A binder for this site on the TnpV protein of an uncultured Butyricicoccus sp. must cover a chemically mixed surface. A target helix presents tryptophan, tyrosine and methionine among positively charged lysines and arginine, while nearby strands add nonpolar side chains and polar backbone groups.

Target sequence: MTMRCNSKGVVNMEIQYKQMGDYQIPDLILEQPEQTLGKYGELRKQFLMEHKSWKYQYLLMRCQLAQHLLEIDQTARRREQELIQAMCQKKQVNEALKEKDPMQWVSEMNQIRHAAEEIILEELIHS

Starting minibinder sequence: SSSEEEDRRMMADYQELLESKIAENEQKIEDLKKSGEGDAAEKIAQLRKFIAYLKGDYPMLMAAQ

This is the structural model for those sequences.
């Protein structure tokens, strides 16, 4: 049994007319185009599945899940870079620090990346 | 807030979509029963699985790999 998006952007069930020998295929399969997501798109998908399953199913049935996940993924990456740049400027984590004290630079960058990720998770992924 | 209001609107649309799809596929089952087609029983079984999913008896869709 296979579910596909129709021309109106809604999922329909397609009745299967052919079995694969004596074995049954999986009960429900949604045919979707292949999609490559970054880490934030995958985290959004997992969050919806685990904590807002009604919204996951709604977006899936409206044929909007793939677009939503891609938009979140792209927006999250862009905003993360903006946050990192702003924090580096505020804390003066720059090339001069890297030359003067490379170990301190690495420590500050790791803290900044972690802080930026926490903000993205709260604002975009777990909303 | 606007986020909660949007979710409420989506949930209402979702419930309407589910009800419409259930009714649509129930009608397909009735039409198949009246048709007497040789493969009607298999088609009805597939439609019943989809209706069970729509009613929450299958908690998750599995995407094709």
């Amino acid at each position: 049994m296979t579910m596909r998006c129709n021309s109106k952007g809604v999922v329909n069930m397609e009745i299967q007319y052919k079995q694969m020998g004596d074995y049954q295929i999986p009960d429900l399969i949604l045919e979707q185009p292949e999609q490559t997501l970054g880490k934030y798109g995958e985290l959004r998908k997992q969050f919806l599945m685990e904590h807002k399953s009604w919204k996951y199913q709604y977006l899936l049935m409206r044929c909007q899940l793939a677009q939503h996940l891609l938009e979140i993924d792209q927006t999250a990456r862009r905003r993360e870079q903006e946050l990192i740049q702003a924090m580096c400027q505020k804390k003066q984590v720059n090339e001069a620090l890297k030359e003067k004290d490379p170990m301190q630079w690495v420590s500050e960058m790791n803290q900044i990346r972690h802080a930026a990720e926490e903000i993205i998770l709260e604002e975009l992924i777990h909303s | 807030s606007s986020s909660e209001e949007e979710d409420r609107r989506m949930m209402a649309d979702y419930q309407e979509l589910l009800e419409s799809k259930i009714a649509e596929n129930e009608q397909k089952i009735e039409d198949l029963k009246k048709s007497g087609e040789g493969d009607a029983a298999e088609k009805i079984a597939q439609l019943r699985k989809f209706i069970a999913y729509l009613k929450g008896d299958y908690p998750m869709l599995m995407a094709a790999q």

The 65-residue binder met this surface with two helices. Each design was compared with the parent, meaning the best design up to that point. All structures were predicted and all binding outcomes inferred from them, with nothing measured.

## Design 1

Binder Asp13 to Val was combined with Phe50 to Asp. Asp13 had hydrogen-bonded to target Tyr58 and formed a salt bridge with target Arg62, while Phe50 had rested on target Met1 and Met13.

The design was predicted to bind far worse, and no reliable pose emerged. Placing a carboxylate against two methionines was plausibly costly, although the effects of the two substitutions could not be separated.

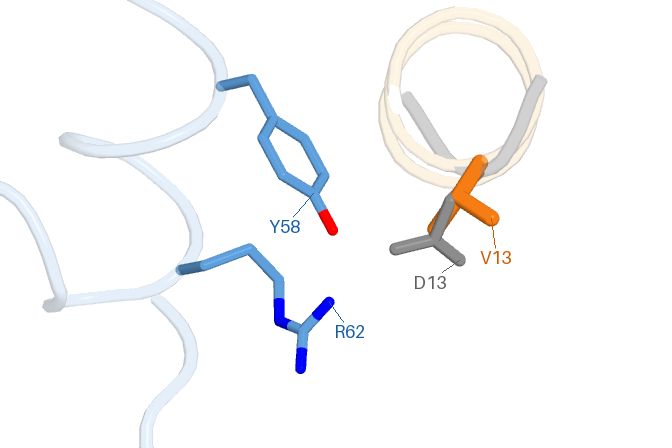
Binder Asp13 to Val overlaid on the parent's pose, with the old side chain gray, the new one orange, and target Tyr58 and Arg62 blue. These views use one predicted model apiece and draw its polar contacts as dashes; the text counts only contacts that most of the models share.

## Design 2

Met62 to Ala shortened a residue in the binder's second helix that had no persistent contact with the target.

Predicted affinity was essentially unchanged, and the parent was kept. Ala62 also stayed clear of the target, suggesting that this side chain mattered little. Elsewhere, binder Glu42 reached target Tyr17 and binder Gln46 reached target Met1, without evident benefit.

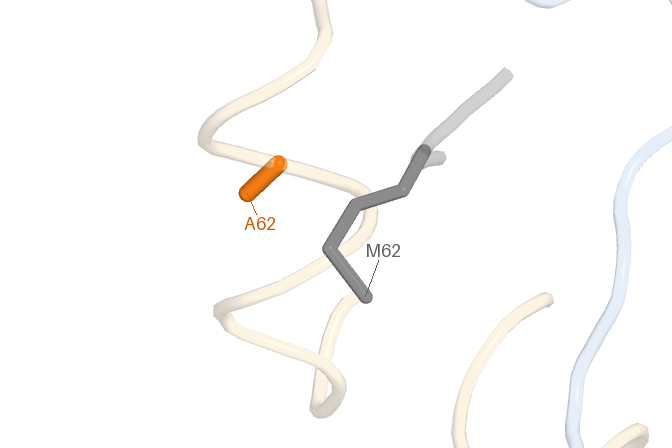
Binder Met62 to Ala, with the parent overlaid on the new pose and no target residue near enough to draw.

## Design 3

Asp13 to Gly removed the binder side chain that had engaged target Tyr58 and Arg62. It was paired with Pro59 to Tyr, at a second-helix position outside the interface.

The pair ranked about level with the parent and was not carried forward. Neither new residue held a contact. Binder Leu17 and Leu18 left target Met61, while binder Tyr14 and Lys21 moved against it. The polar bonds of Asp13 therefore seemed dispensable, unless this repacking or Tyr59 offset their loss.

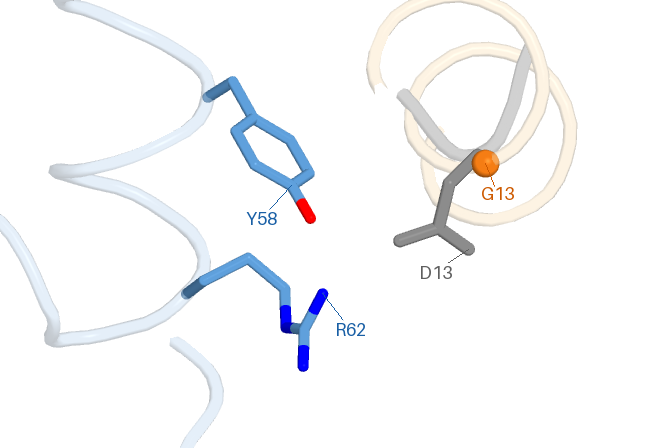
Binder Asp13 to Gly beside target Tyr58 and Arg62.

## Design 4

Leu47 to Glu altered a second-helix residue of the binder that had lain against target Met13 and Ile15.

Predicted affinity decreased. Glu47 made no lasting contact and the pose shifted, bringing binder Phe50 onto target Ile15 and taking binder Leu18 off target Met61. This nonpolar patch probably could not compensate a carboxylate for the loss of its surrounding water.

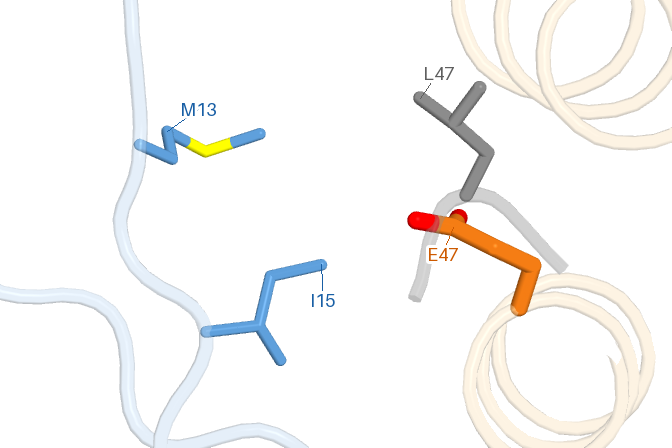
Binder Leu47 to Glu with target Met13 and Ile15.

## Design 5

The binder received Tyr14 to Ile and Lys43 to Met. Tyr14 had nestled among target Trp54, Gln57 and Tyr58, and Lys43 had touched target Ile15.

This design ranked far lower and could not be placed on the target with confidence. A shorter, beta-branched isoleucine may have failed to fill the space of the aromatic ring, but a contribution from Met43 could not be excluded.

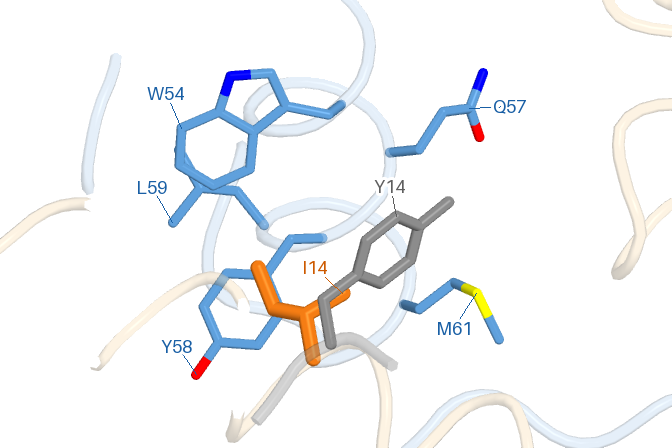
Binder Tyr14 to Ile overlaid on the parent's pose, near target Trp54, Gln57, Tyr58 and Met61.

## Design 6

Leu17 to Gln introduced an amide where the binder's first helix had contacted target Met61.

The substitution was expected to reduce affinity sharply, and the binding mode became uncertain. Glutamine is close to leucine in size but needs hydrogen-bond partners, so the likely cause was the loss of a hydrophobic contact.

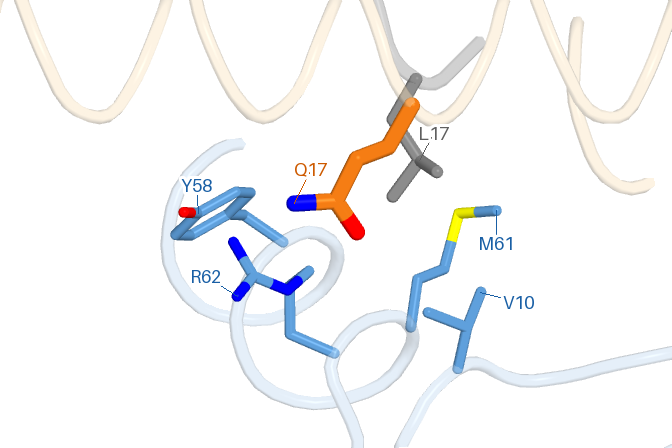
Binder Leu17 to Gln overlaid on the parent's pose, with target Val10, Tyr58, Met61 and Arg62.

## Design 7

Met10 to Arg replaced a first-helix side chain of the binder that had stretched across target Trp54, Lys55 and Tyr58.

The design ranked much worse and gave no dependable complex. Arginine would have brought positive charge close to target Lys55 on an already basic helix, making repulsion a reasonable explanation.

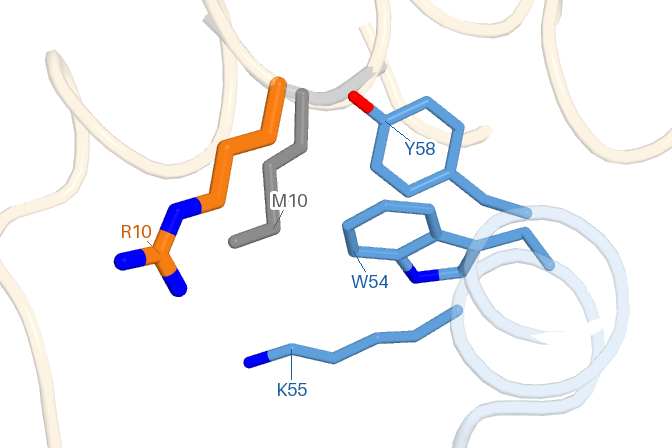
Binder Met10 to Arg overlaid on the parent's pose, with target Trp54, Lys55 and Tyr58.

## Design 8

Asp57 to Asn neutralized a residue in the binder's second helix that had lacked a consistent partner on the target.

Predicted affinity increased, and this design became the parent. Asn57 settled against target Gln57. Binder Glu42, Met60 and Ala64 gained contacts with target Tyr17, Ser53 and Trp54, respectively, although binder Tyr14 and Tyr53 lost some packing. A neutral amide is easier to bury than a carboxylate, which may have let the end of this helix approach the target.

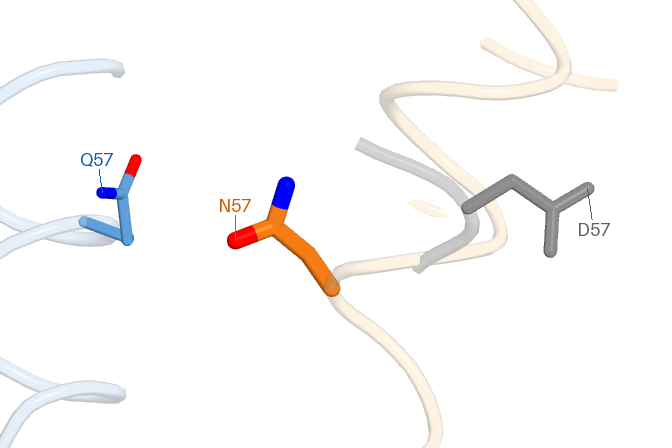
Binder Asp57 to Asn beside target Gln57, with the previous parent overlaid on the new pose.

## Design 9

Binder Leu17 to Arg was made together with Tyr53 to Asp. Leu17 had contacted target Met61 and Arg62, while Tyr53 had touched target Met3 and Leu28 and hydrogen-bonded to target Gln57.

The combination was predicted to bind much worse. Arg17 still reached target Met61 but lay near the like charge of target Arg62, and Asp53 kept none of the tyrosine's contacts. The pose moved, breaking the hydrogen bonds from binder Lys21 to target Val11 and Asn12. Repulsion and the missing ring could both have contributed.

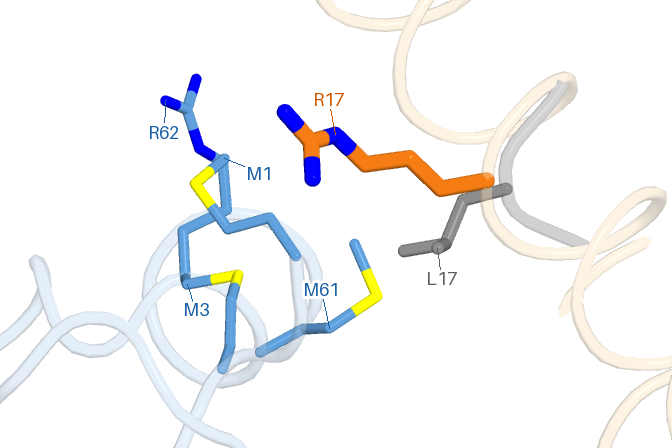
Binder Leu17 to Arg near target Met1, Met3, Met61 and Arg62, with the parent overlaid on the new pose.

## Design 10

Leu18 to Trp enlarged a first-helix residue of the binder that had only grazed target Met61.

A large decrease in predicted affinity followed, with no trustworthy pose. The slight original contact did not explain so large an effect, though the indole may have been too bulky for the space.

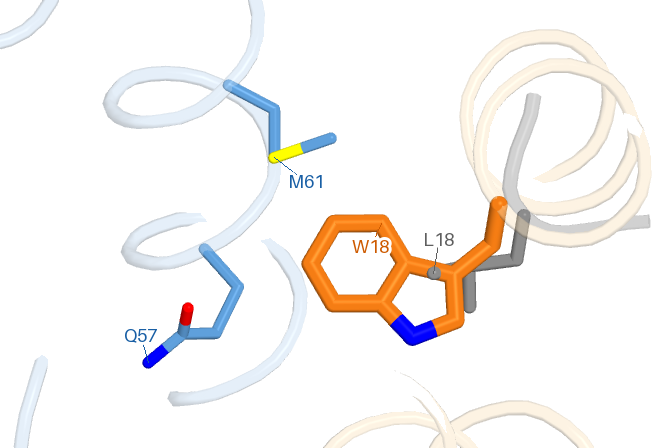
Binder Leu18 to Trp with target Gln57 and Met61.

## Design 11

Met10 to Glu and Lys21 to Gln both changed the binder's first helix. Met10 had touched target Trp54, Lys55 and Tyr58, and Lys21 had hydrogen-bonded to target Asn12 and the backbone of target Val11.

The design ranked higher and became the parent. Glu10 remained against both aromatic rings and formed a salt bridge with target Lys55. Gln21 lay against target Val10 and Met61 without the earlier hydrogen bonds, and binder Tyr14 regained target Trp54. Charge complementarity at position 10 would fit both this result and that for arginine, but neither substitution was tested alone.

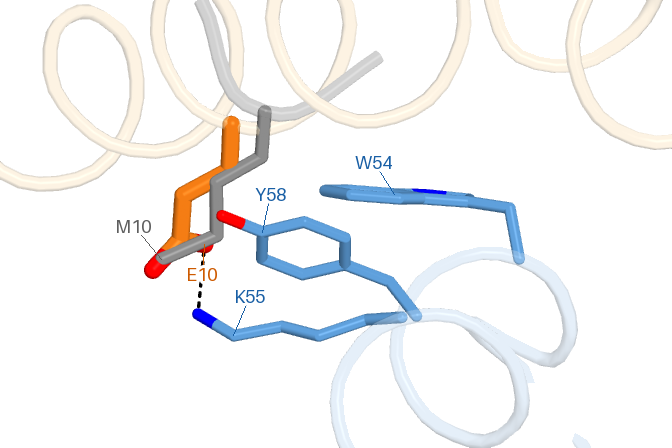
Binder Met10 to Glu with target Trp54, Lys55 and Tyr58.

## Design 12

Binder Asp7 to Leu accompanied Gln21 to Ala. Asp7 had formed salt bridges with target Lys52 and Lys55 and touched target Trp54, while Gln21 had contacted target Val10 and Met61.

Together they were expected to reduce affinity greatly, and no convincing complex was obtained. Leucine could not pair with the lysines and alanine offered less packing surface, so either loss, or both, may have been responsible.

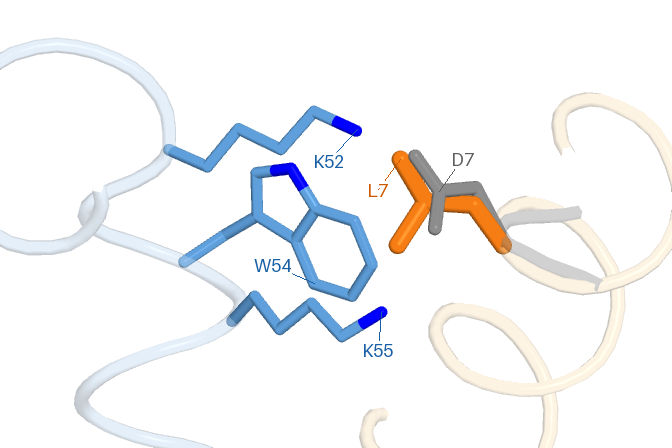
Binder Asp7 to Leu overlaid on the parent's pose, with target Lys52, Trp54 and Lys55.

## Design 13

Binder Tyr14 to Phe removed the hydroxyl from the ring lying on target Trp54, Gln57 and Tyr58. It came with Pro59 to Ala, at a position with no regular target contact.

This design was predicted to bind better, and both substitutions were carried forward. Phe14 kept the ring's partners and added target Met61, which binder Gln21 left, while binder Tyr53 resumed packing against target Gln57. Ala59 stayed outside the interface. The gain could have reflected a more hydrophobic ring, a more regular second helix without proline, or both.

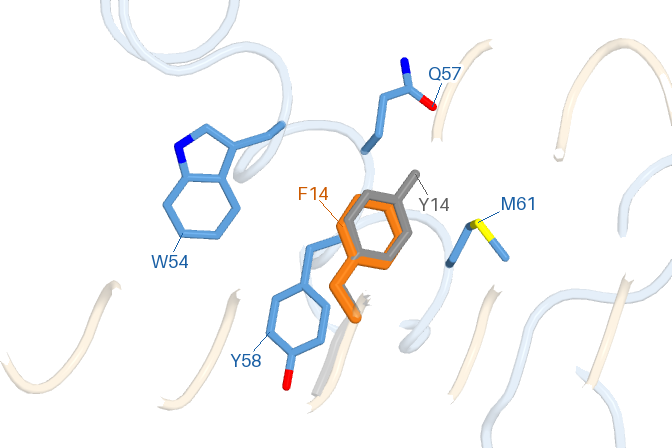
Binder Tyr14 to Phe among target Trp54, Gln57, Tyr58 and Met61.

## Design 14

Glu42 to Val placed a nonpolar side chain in the binder's second helix, where the parent's glutamate had no stable target contact.

The ranking hardly moved, so the parent was retained. Val42 touched target Tyr17, but this contact was apparently too peripheral to matter.

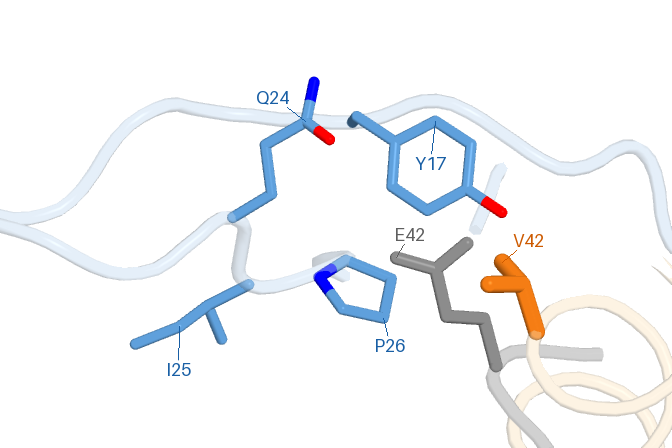
Binder Glu42 to Val with target Tyr17, Gln24, Ile25 and Pro26.

## Design 15

Phe50 to Tyr added a hydroxyl to the binder ring that had contacted target Met1, Met3, Asn12 and Met13.

The design was predicted to bind about as well as the parent and was not adopted. Tyr50 kept the methionine contacts and hydrogen-bonded to the backbone of target Val11, but no longer touched target Asn12. Binder Gln46 also left target Met13. The new bond may simply have balanced these losses and the cost of desolvating the hydroxyl.

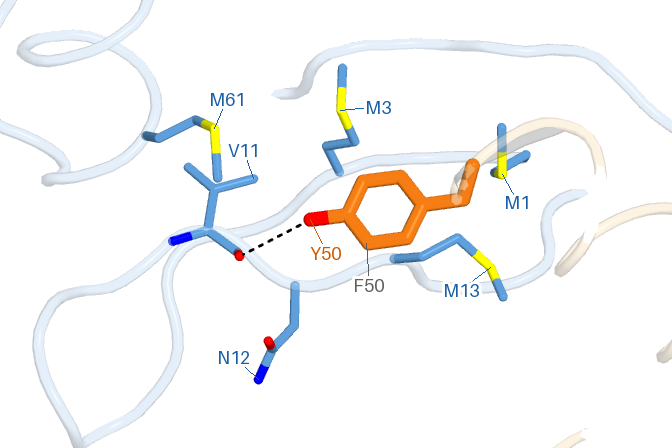
Binder Phe50 to Tyr near target Met1, Met3, Val11, Asn12 and Met13.

## Design 16

Ala41 to Glu and Lys49 to Ala were made in the binder's second helix. Ala41 had not engaged the target, and Lys49 had only brushed target Met1.

Predicted affinity stayed about the same, leaving the parent in place. Glu41 found no partner, and Ala49 sat against target Met1. Both positions seemed to tolerate a change of charge, probably because they lay outside the core of the interface.

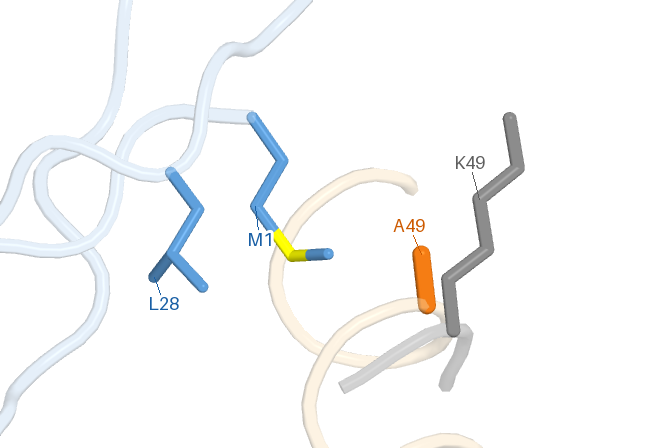
Binder Lys49 to Ala with target Met1 and Leu28.

## Final design and preferences of the site

Design 13 was the best overall and ranked far higher than the starting binder, with a confidently predicted interface. It carried Met10 to Glu, Tyr14 to Phe, Lys21 to Gln, Asp57 to Asn and Pro59 to Ala.

Final sequence: SSSEEEDRREMADFQELLESQIAENEQKIEDLKKSGEGDAAEKIAQLRKFIAYLKGNYAMLMAAQ

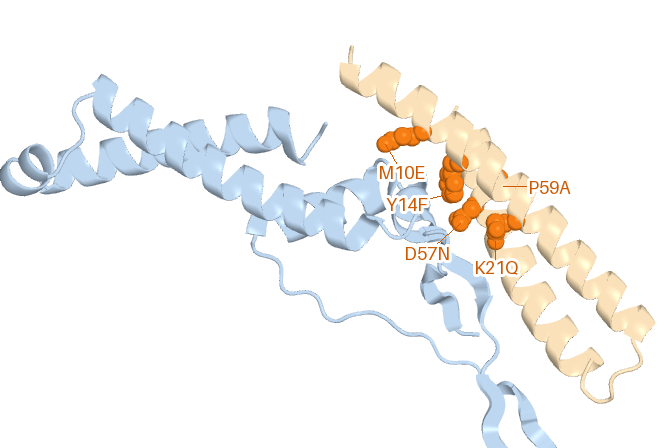
The final complex, with the target pale blue, the binder pale orange and side chains that differ from the start shown as orange spheres.

The predictions favored a hydrophobic center bordered by acidic residues. On the binder's first helix, this meant an aromatic ring at position 14 against target Trp54, Gln57, Tyr58 and Met61, with leucines at 17 and 18 also covering that methionine. Carboxylates at binder positions 7 and 10 complemented the target's Lys52 and Lys55, whereas the salt bridge from binder Asp13 appeared less important.

On the binder's second helix, the predictions favored a nonpolar residue at 47 against target Met13, either phenylalanine or tyrosine at 50 among the target's N-terminal methionines, and a neutral amide at 57 beside target Gln57. Binder Tyr53 spanned the target's strand and helix, while binder positions 41, 42, 49 and 62 tolerated the substitutions tried.

Single substitutions argued against positive charge at binder position 10, a polar side chain at 17, a bulky ring at 18 and a carboxylate at 47. With less certainty, paired substitutions also argued against carboxylates at 50 and 53, a branched aliphatic residue at 14, and removing the acid at 7 while shortening the side chain at 21.